A tyrosine on a loop of the target, a germin-like protein from flowering plants, offers a binder both an aromatic face to lean against and a hydroxyl for hydrogen bonding. The site also takes in an arginine-bearing loop, several strands and a helical patch with a tryptophan.

The target sequence is: MCKNPKLIEADDFSFSGLDIAGNTKNRLGSKVTLLNADQIAGLNTLGVSMARVDLEVYGLNPPHTHPRASEIFTLLEGKVYVGFITSIPENKLFSKVLNKGDSFVFPKGLIHFELNIGKTKAVGIAALGSQNPGFNSVADAVFGSNPKIFDDVLAKAFQLDKKIVGWLQSQF

The starting design, a 77-residue minibinder, is: GFFFFDFDGDDFEELLELFATGGDEAFYREVEEYQEQGMSLAEATERAEQSDNPDVRRFARLMDRMYERLVRRIERQ

Predicted structure:
Amino acid sequence: MCKNPKLIEADDFSFSGLDIAGNTKNRLGSKVTLLNADQIAGLNTLGVSMARVDLEVYGLNPPHTHPRASEIFTLLEGKVYVGFITSIPENKLFSKVLNKGDSFVFPKGLIHFELNIGKTKAVGIAALGSQNPGFNSVADAVFGSNPKIFDDVLAKAFQLDKKIVGWLQSQF
Amino acid sequence: GFFFFDFDGDDFEELLELFATGGDEAFYREVEEYQEQGMSLAEATERAEQSDNPDVRRFARLMDRMYERLVRRIERQ
Repeated sequence: MCKNPKLIEADDFSFSGLDIAGNTKNRLGSKVTLLNADQIAGLNTLGVSMARVDLEVYGLNPPHTHPRASEIFTLLEGKVYVGFITSIPENKLFSKVLNKGDSFVFPKGLIHFELNIGKTKAVGIAALGSQNPGFNSVADAVFGSNPKIFDDVLAKAFQLDKKIVGWLQSQF
Repeated sequence: GFFFFDFDGDDFEELLELFATGGDEAFYREVEEYQEQGMSLAEATERAEQSDNPDVRRFARLMDRMYERLVRRIERQ
């Protein structure tokens, strides 16, 4: 926290409104409401943050990473399929269906996802081990970078026709 | 819009036909319009099953079938 110590107040450590649902009216049907140091200045240097995850029916928080933090996710409402993929040599998927009250850990830096497989909205709360965990969406990074990765590189990497790569790059 | 990837052969052929006619683009356009009107993704998808555009109806029903198959596969794990 970079504030003058004599001006620090209790409000520098608090946030109100996490009971308000995020806006999930988008193609993914999902919204992550962040509580990191950008929302709570008092978190700066403290090594924790929190998030609310809203997933409507069909909603997906797509494959992504937090490069600087592990995450524990707890489901408060609904039924959600979650998983993470380990690094080489195993490249193994660990996955689980969570019901209300279940928790699941996403190790730092690993690709992970959440999919609502229930018939109602799903709500979860996550705690993360950094005040600035970072966020890298896999599809947005690979197909939607600015400037874009040359299509020939991606075609070789994925063993795909360049036309398919071009289409993917137009979607992100 | 993510595609659910649990296809059988008949669904895959139908999906290819719909890509060829632009049925997917029409579906996403209508869903976006419904969402701008305040519908959730699920509500918009359900509304699209009643669209005046037959390709939109076909795509919406295909998505629902693929989603239900995916959920069943996940739950059997």

All structures and outcomes here come from a structural model, so they are plausible predictions that no measurement has checked.

At the outset, the binder's Leu41, Ala42, Thr45, Asp64 and Tyr67 gather around that tyrosine, the target's Tyr58. Every swap is made in the binder, and each candidate is built from and compared with the current lead, initially the starting design.

What does Gln35Phe + Ser40Thr do? Predicted affinity rises, and this candidate becomes the current lead. Gln35, in the second helix, hydrogen-bonds to the backbone of the target's Asn26. Phenylalanine gives up that bond but lies across the target's Lys25, Asn26 and Arg27, while Thr40, in a loop, rests against the target's Glu56, which serine only grazes. Broader packing may outweigh the lost bond and a few contacts lost elsewhere, though neither swap can be credited alone.

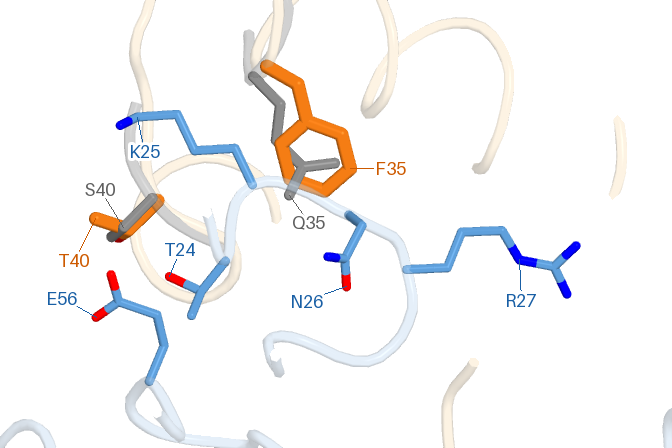
Gln35Phe + Ser40Thr beside the target's Lys25, Asn26, Arg27 and Glu56, with old side chains gray, new ones orange and target residues blue. Each close-up shows one of several predicted models, with close polar atoms joined by dashes; only those that persist from model to model count as bonds in the text.

How does Phe35Gln + Tyr67Phe compare? Predicted affinity falls. Glutamine recovers its backbone bond but loses touch with the target's Arg27. In the fourth helix, Phe67 stays against the target's Tyr58 and meets Leu115, but lacks the hydroxyl that bonds to the backbone of Asn116. Either loss could be responsible.

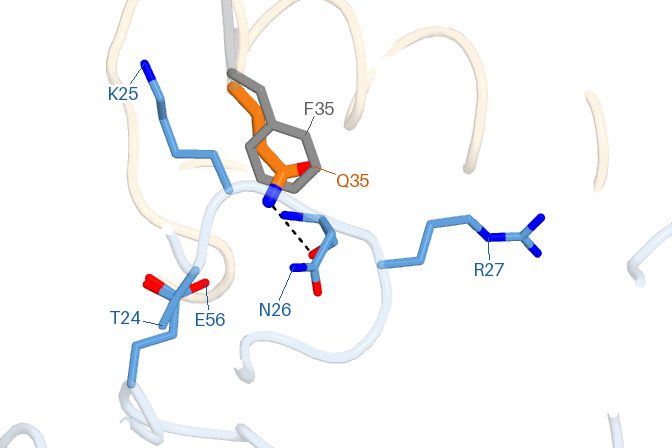
Phe35Gln near the target's Lys25, Asn26 and Arg27.

What follows from Phe3Pro + Tyr28Leu? The result is a fall in predicted affinity. Neither residue at loop position 3 holds a lasting contact with the target, and leucine in the second helix meets the target's Arg27 as tyrosine does. The binder's Phe19 comes away from the target's Trp167, but the contacts at the swapped positions offer no explanation.

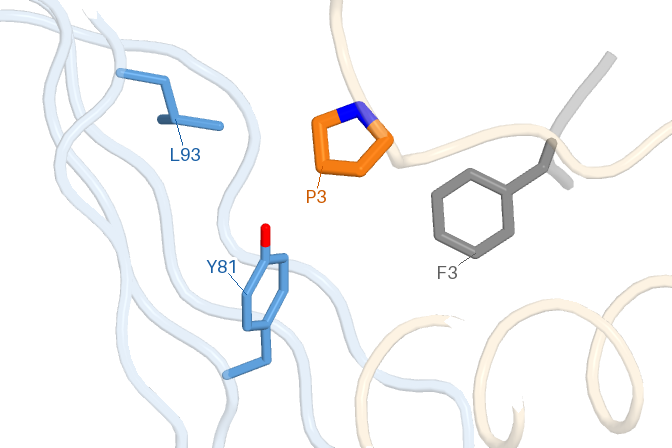
Phe3Pro with the target's Tyr81 and Leu93, the old binder overlaid on the new pose.

And Tyr28Asn alone? Predicted affinity holds steady, so the current lead stays. Asparagine still lies against the target's Arg27, and the binder's Asp24 settles against the target's Trp167. Position 28 apparently needs no aromatic ring, which hints that the previous fall came from proline or from something particular to leucine.

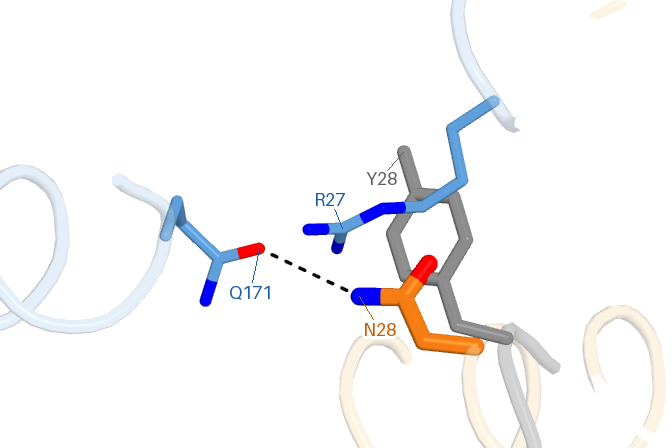
Tyr28Asn with the target's Arg27 and Gln171.

Does Met39Leu + Glu75Leu make a difference? There is little change in predicted affinity, and neither swap is kept. Both residues at loop position 39 merely brush the target's Lys25. In the fourth helix, Glu75's salt bridge to the target's Lys79 gives way to a nonpolar contact with Ile117, possibly an even trade.

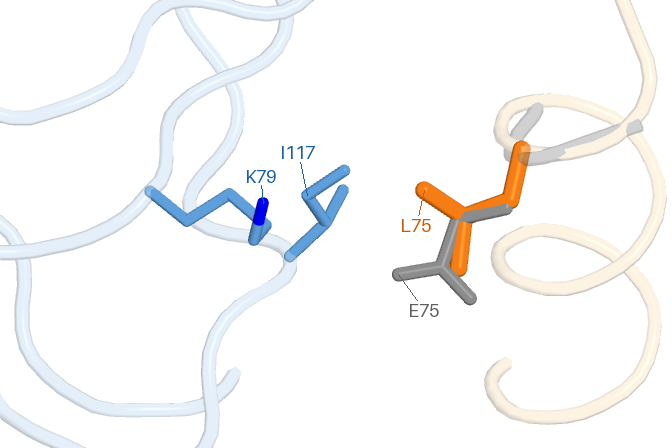
Glu75Leu near the target's Lys79 and Ile117.

Where does Phe3Val + Phe35Val take the design? Predicted affinity falls sharply. Position 3 again has no persistent partner, but Val35 reaches only the target's Lys25, letting go of Asn26 and Arg27. A short, branched side chain probably cannot span this loop, although an indirect cost at position 3 remains possible.

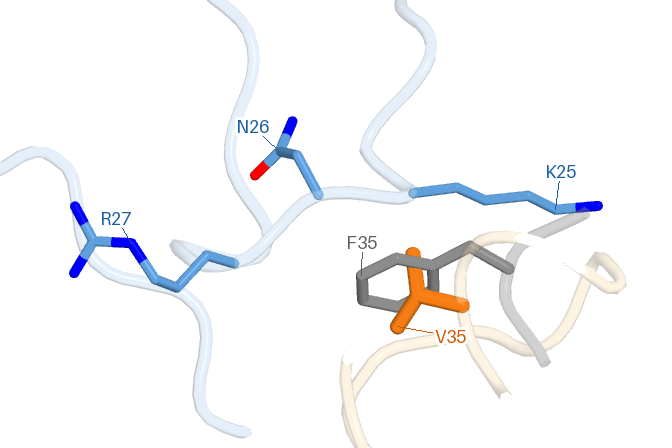
Phe35Val beside the target's Lys25, Asn26 and Arg27.

What is the effect of Ala42Tyr? Predicted affinity falls. Alanine, in the third helix, sits against the target's Val57 and Tyr58. Tyrosine adds Glu56, but the binder repositions, bringing its own Glu43 near the like-charged Glu56. The binder's Phe19, Tyr28 and Phe35 lose contact with the target's Trp167, Arg27 and Lys25, respectively. The ring seems too bulky for so close an approach.

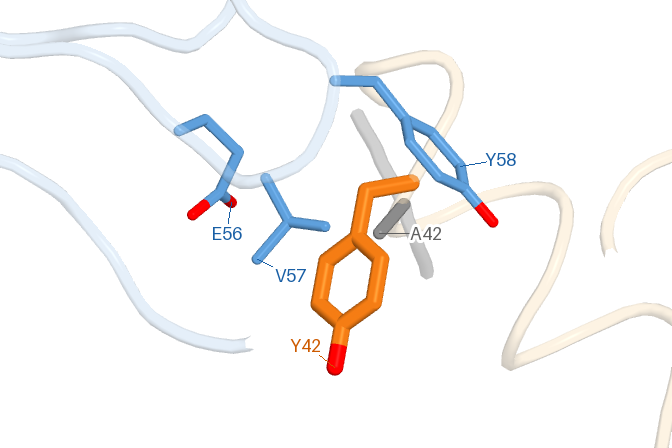
Ala42Tyr with the target's Glu56, Val57 and Tyr58.

What about Asp24Ala? Predicted affinity rises, making this the current lead. Aspartate, in the second helix, only skims the target's Trp167 and Gln171, and alanine makes no lasting contact, so the contacts do not explain the gain. Alanine may help by favoring the helix, or by removing a charge that has no good partner.

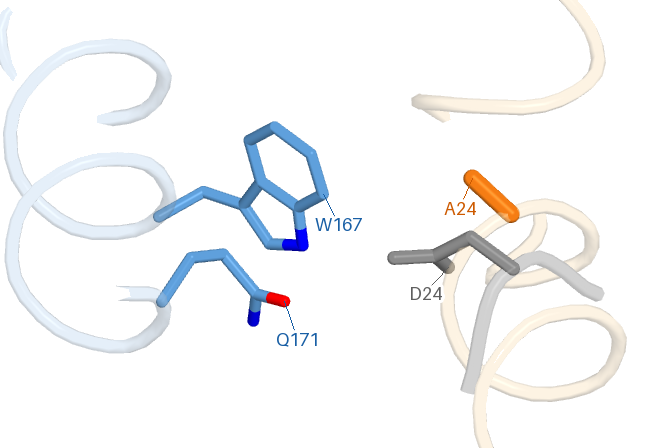
Asp24Ala near the target's Trp167 and Gln171.

How does Thr40Lys + Leu41Gln fare? A steep fall in predicted affinity follows. Lys40 lies against the target's Lys25, where threonine lightly touches Glu56. Leu41, in the third helix, fits against the target's Gly29 and Tyr58; glutamine keeps Tyr58 but leaves Gly29 and bonds to the backbone of Arg27. The binder's Phe35 parts from the target's Lys25, Ala42 parts from Val57, and Asp64 loses its hydrogen bond to Tyr58. Both the neighboring positive charges and the loss of a nonpolar fit could contribute.

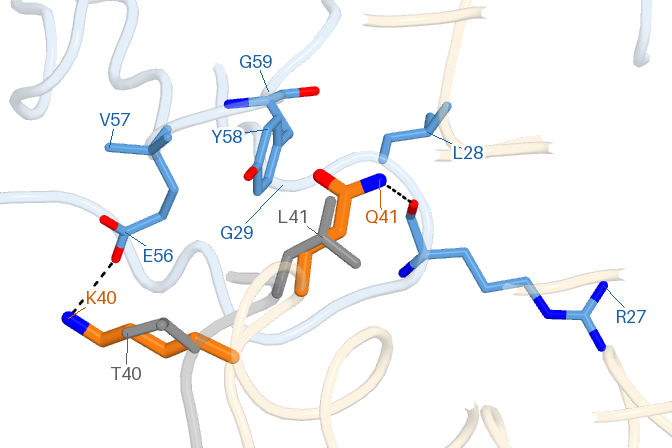
Thr40Lys + Leu41Gln with the target's Arg27, Gly29, Glu56 and Tyr58.

What happens with Phe3Ala + Leu41Phe? Predicted affinity falls. Position 3 still has no regular contact. Phe41 turns to the target's Arg27, abandoning Gly29 and Tyr58, and the binder's Asp64 again loses its bond to Tyr58. Being hydrophobic may not be enough at position 41, though the accompanying swap clouds that reading.

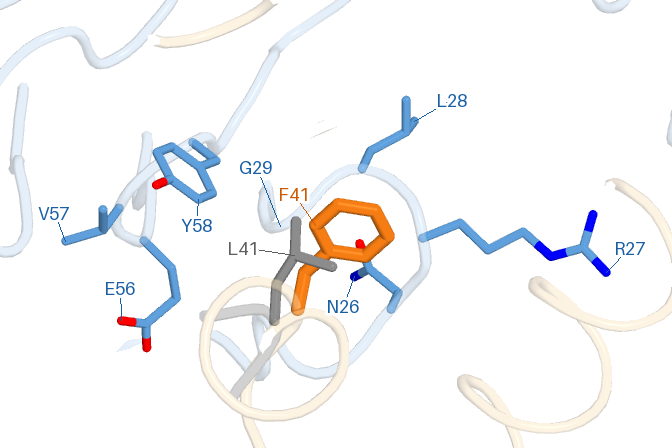
Leu41Phe among the target's Arg27, Gly29 and Tyr58.

What does Glu25Asp bring? Predicted affinity is essentially unchanged, and the swap is set aside. Glutamate, in the second helix, grazes the target's Trp167, whereas the shorter aspartate hydrogen-bonds to Trp167 and Gln171. Such bonds may only repay the cost of displacing water from the polar groups.

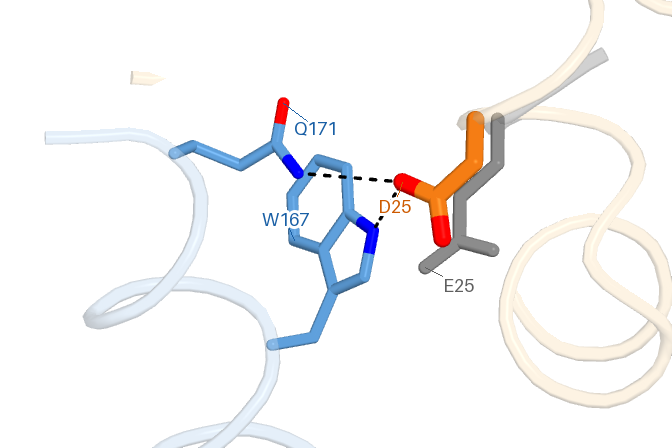
Glu25Asp beside the target's Trp167 and Gln171.

How does Leu41Tyr turn out? Predicted affinity falls a long way. Tyrosine touches the target's Arg27 and Tyr58 but misses Gly29. The binder's Gly38 gains a backbone bond to the target's Lys25, yet Ala42 separates from Val57 and Asp64 no longer bonds to Tyr58. This lone swap shows that position 41 matters. Glutamine, phenylalanine and tyrosine all trade Gly29 for Arg27, suggesting that leucine's compact, branched shape suits the space.

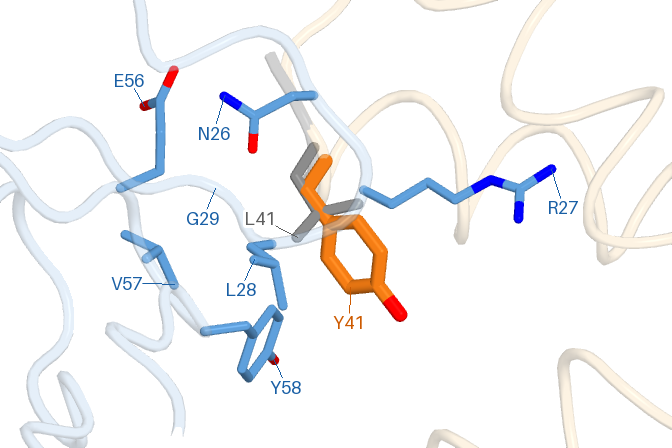
Leu41Tyr among the target's Arg27, Gly29 and Tyr58.

What comes of Phe19Ile + Glu25Asp? Predicted affinity rises, and the pair enters the current lead. Isoleucine, in the first helix, takes over phenylalanine's contact with the target's Trp167. Asp25 again bonds to Trp167 and Gln171, and the binder's Ala24 now meets the tryptophan too. Since Glu25Asp alone is neutral, the gain probably depends on Ile19, by itself or together with Asp25. Its smaller side chain may let the neighbors settle closer.

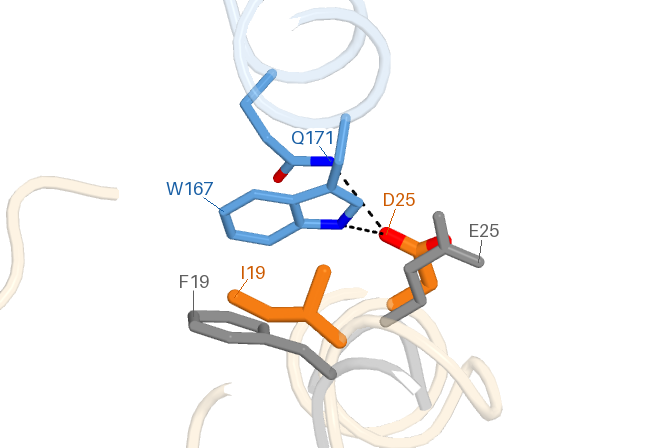
Phe19Ile + Glu25Asp with the target's Trp167 and Gln171.

Does Leu16Glu alter the picture? Predicted affinity hardly moves, and leucine is retained. Both side chains reach from the first helix to the target's Ile164. The contact may be exposed enough for glutamate to use its nonpolar stem while leaving its charge in water.

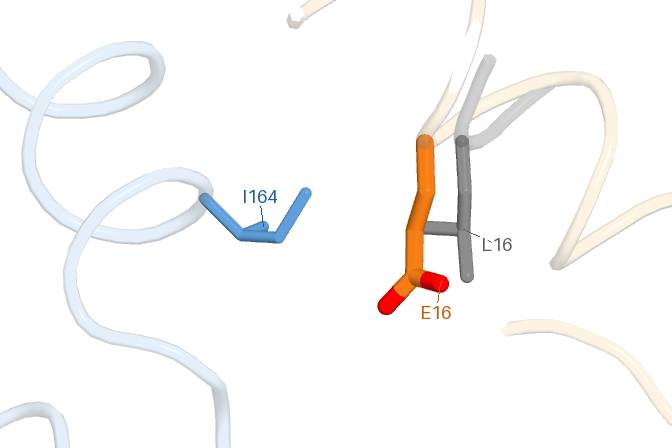
Leu16Glu beside the target's Ile164.

What of Glu32Asp + Asp52Ser? This candidate leaves predicted affinity level and is not adopted. Aspartate preserves the salt bridge from the second helix to the target's Arg27, so either acid seems to have enough reach. Loop position 52 makes no sustained contact before or after.

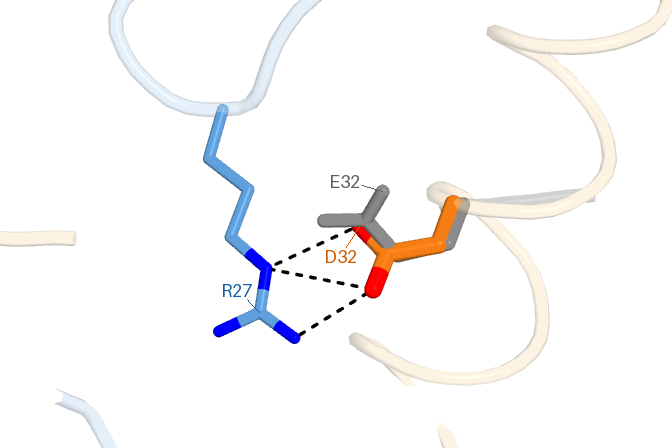
Glu32Asp with the target's Arg27.

What does Asp52Ser + Asp64Ala yield? No clear change in predicted affinity appears, so the current lead stands. Position 52 remains without a partner. Asp64, in the fourth helix, by now only brushes the target's Tyr58, as does alanine, and the binder's Phe4 picks up the target's Leu60. The aspartate looks dispensable here, so its lost bond in the position 41 candidates may be a symptom of poor fit more than a cause.

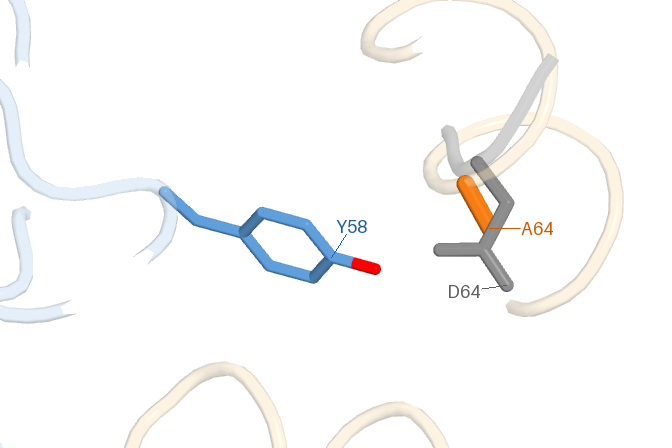
Asp64Ala near the target's Tyr58.

The best design overall carries Phe19Ile + Asp24Ala + Glu25Asp + Gln35Phe + Ser40Thr. Its predicted affinity is far above that of the start, and its interface is modelled with confidence.

Its sequence is: GFFFFDFDGDDFEELLELIATGGADAFYREVEEYFEQGMTLAEATERAEQSDNPDVRRFARLMDRMYERLVRRIERQ

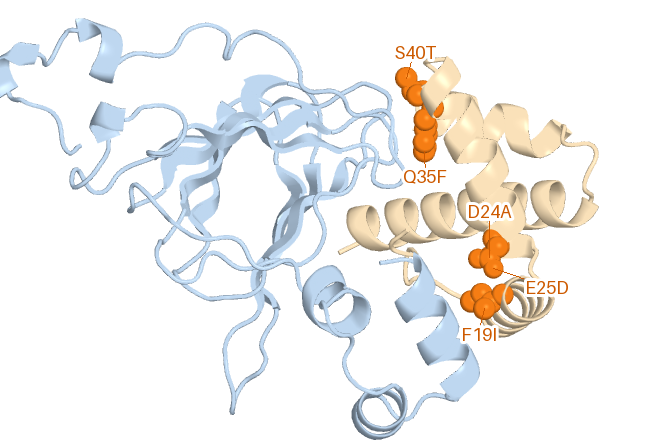
The final complex, with the target pale blue, the binder pale orange and side chains that differ from the start shown as orange spheres.

For this target, the predictions favor a close fit around its Tyr58: leucine at binder position 41, reaching Gly29, and small alanine at 42, against Val57. Aromatic rings fare poorly at both, as does glutamine at 41 paired with lysine at 40. The favored designs also spread Phe35 over the target's Lys25 to Arg27, set Thr40 by Glu56 and keep Tyr67 bonded to the backbone of Asn116, though these residues are only tested in paired swaps. The untested Leu70, Val71 and Ile74 of the binder cover the target's Leu115, Ile117 and Tyr81.

Around the target's Trp167, the predictions favor alanine over aspartate at binder position 24, and isoleucine at 19 together with a hydrogen-bonding aspartate at 25. Either acid at 32 serves the target's Arg27, and binder positions 16, 28, 39, 52, 64 and 75 tolerate some change. Position 3 deserves caution, since every candidate that alters it falls in predicted affinity, albeit always with a second swap. Above all, the predictions argue against adding bulk or a new hydrogen bond at the expense of the snug packing beside the target's Tyr58.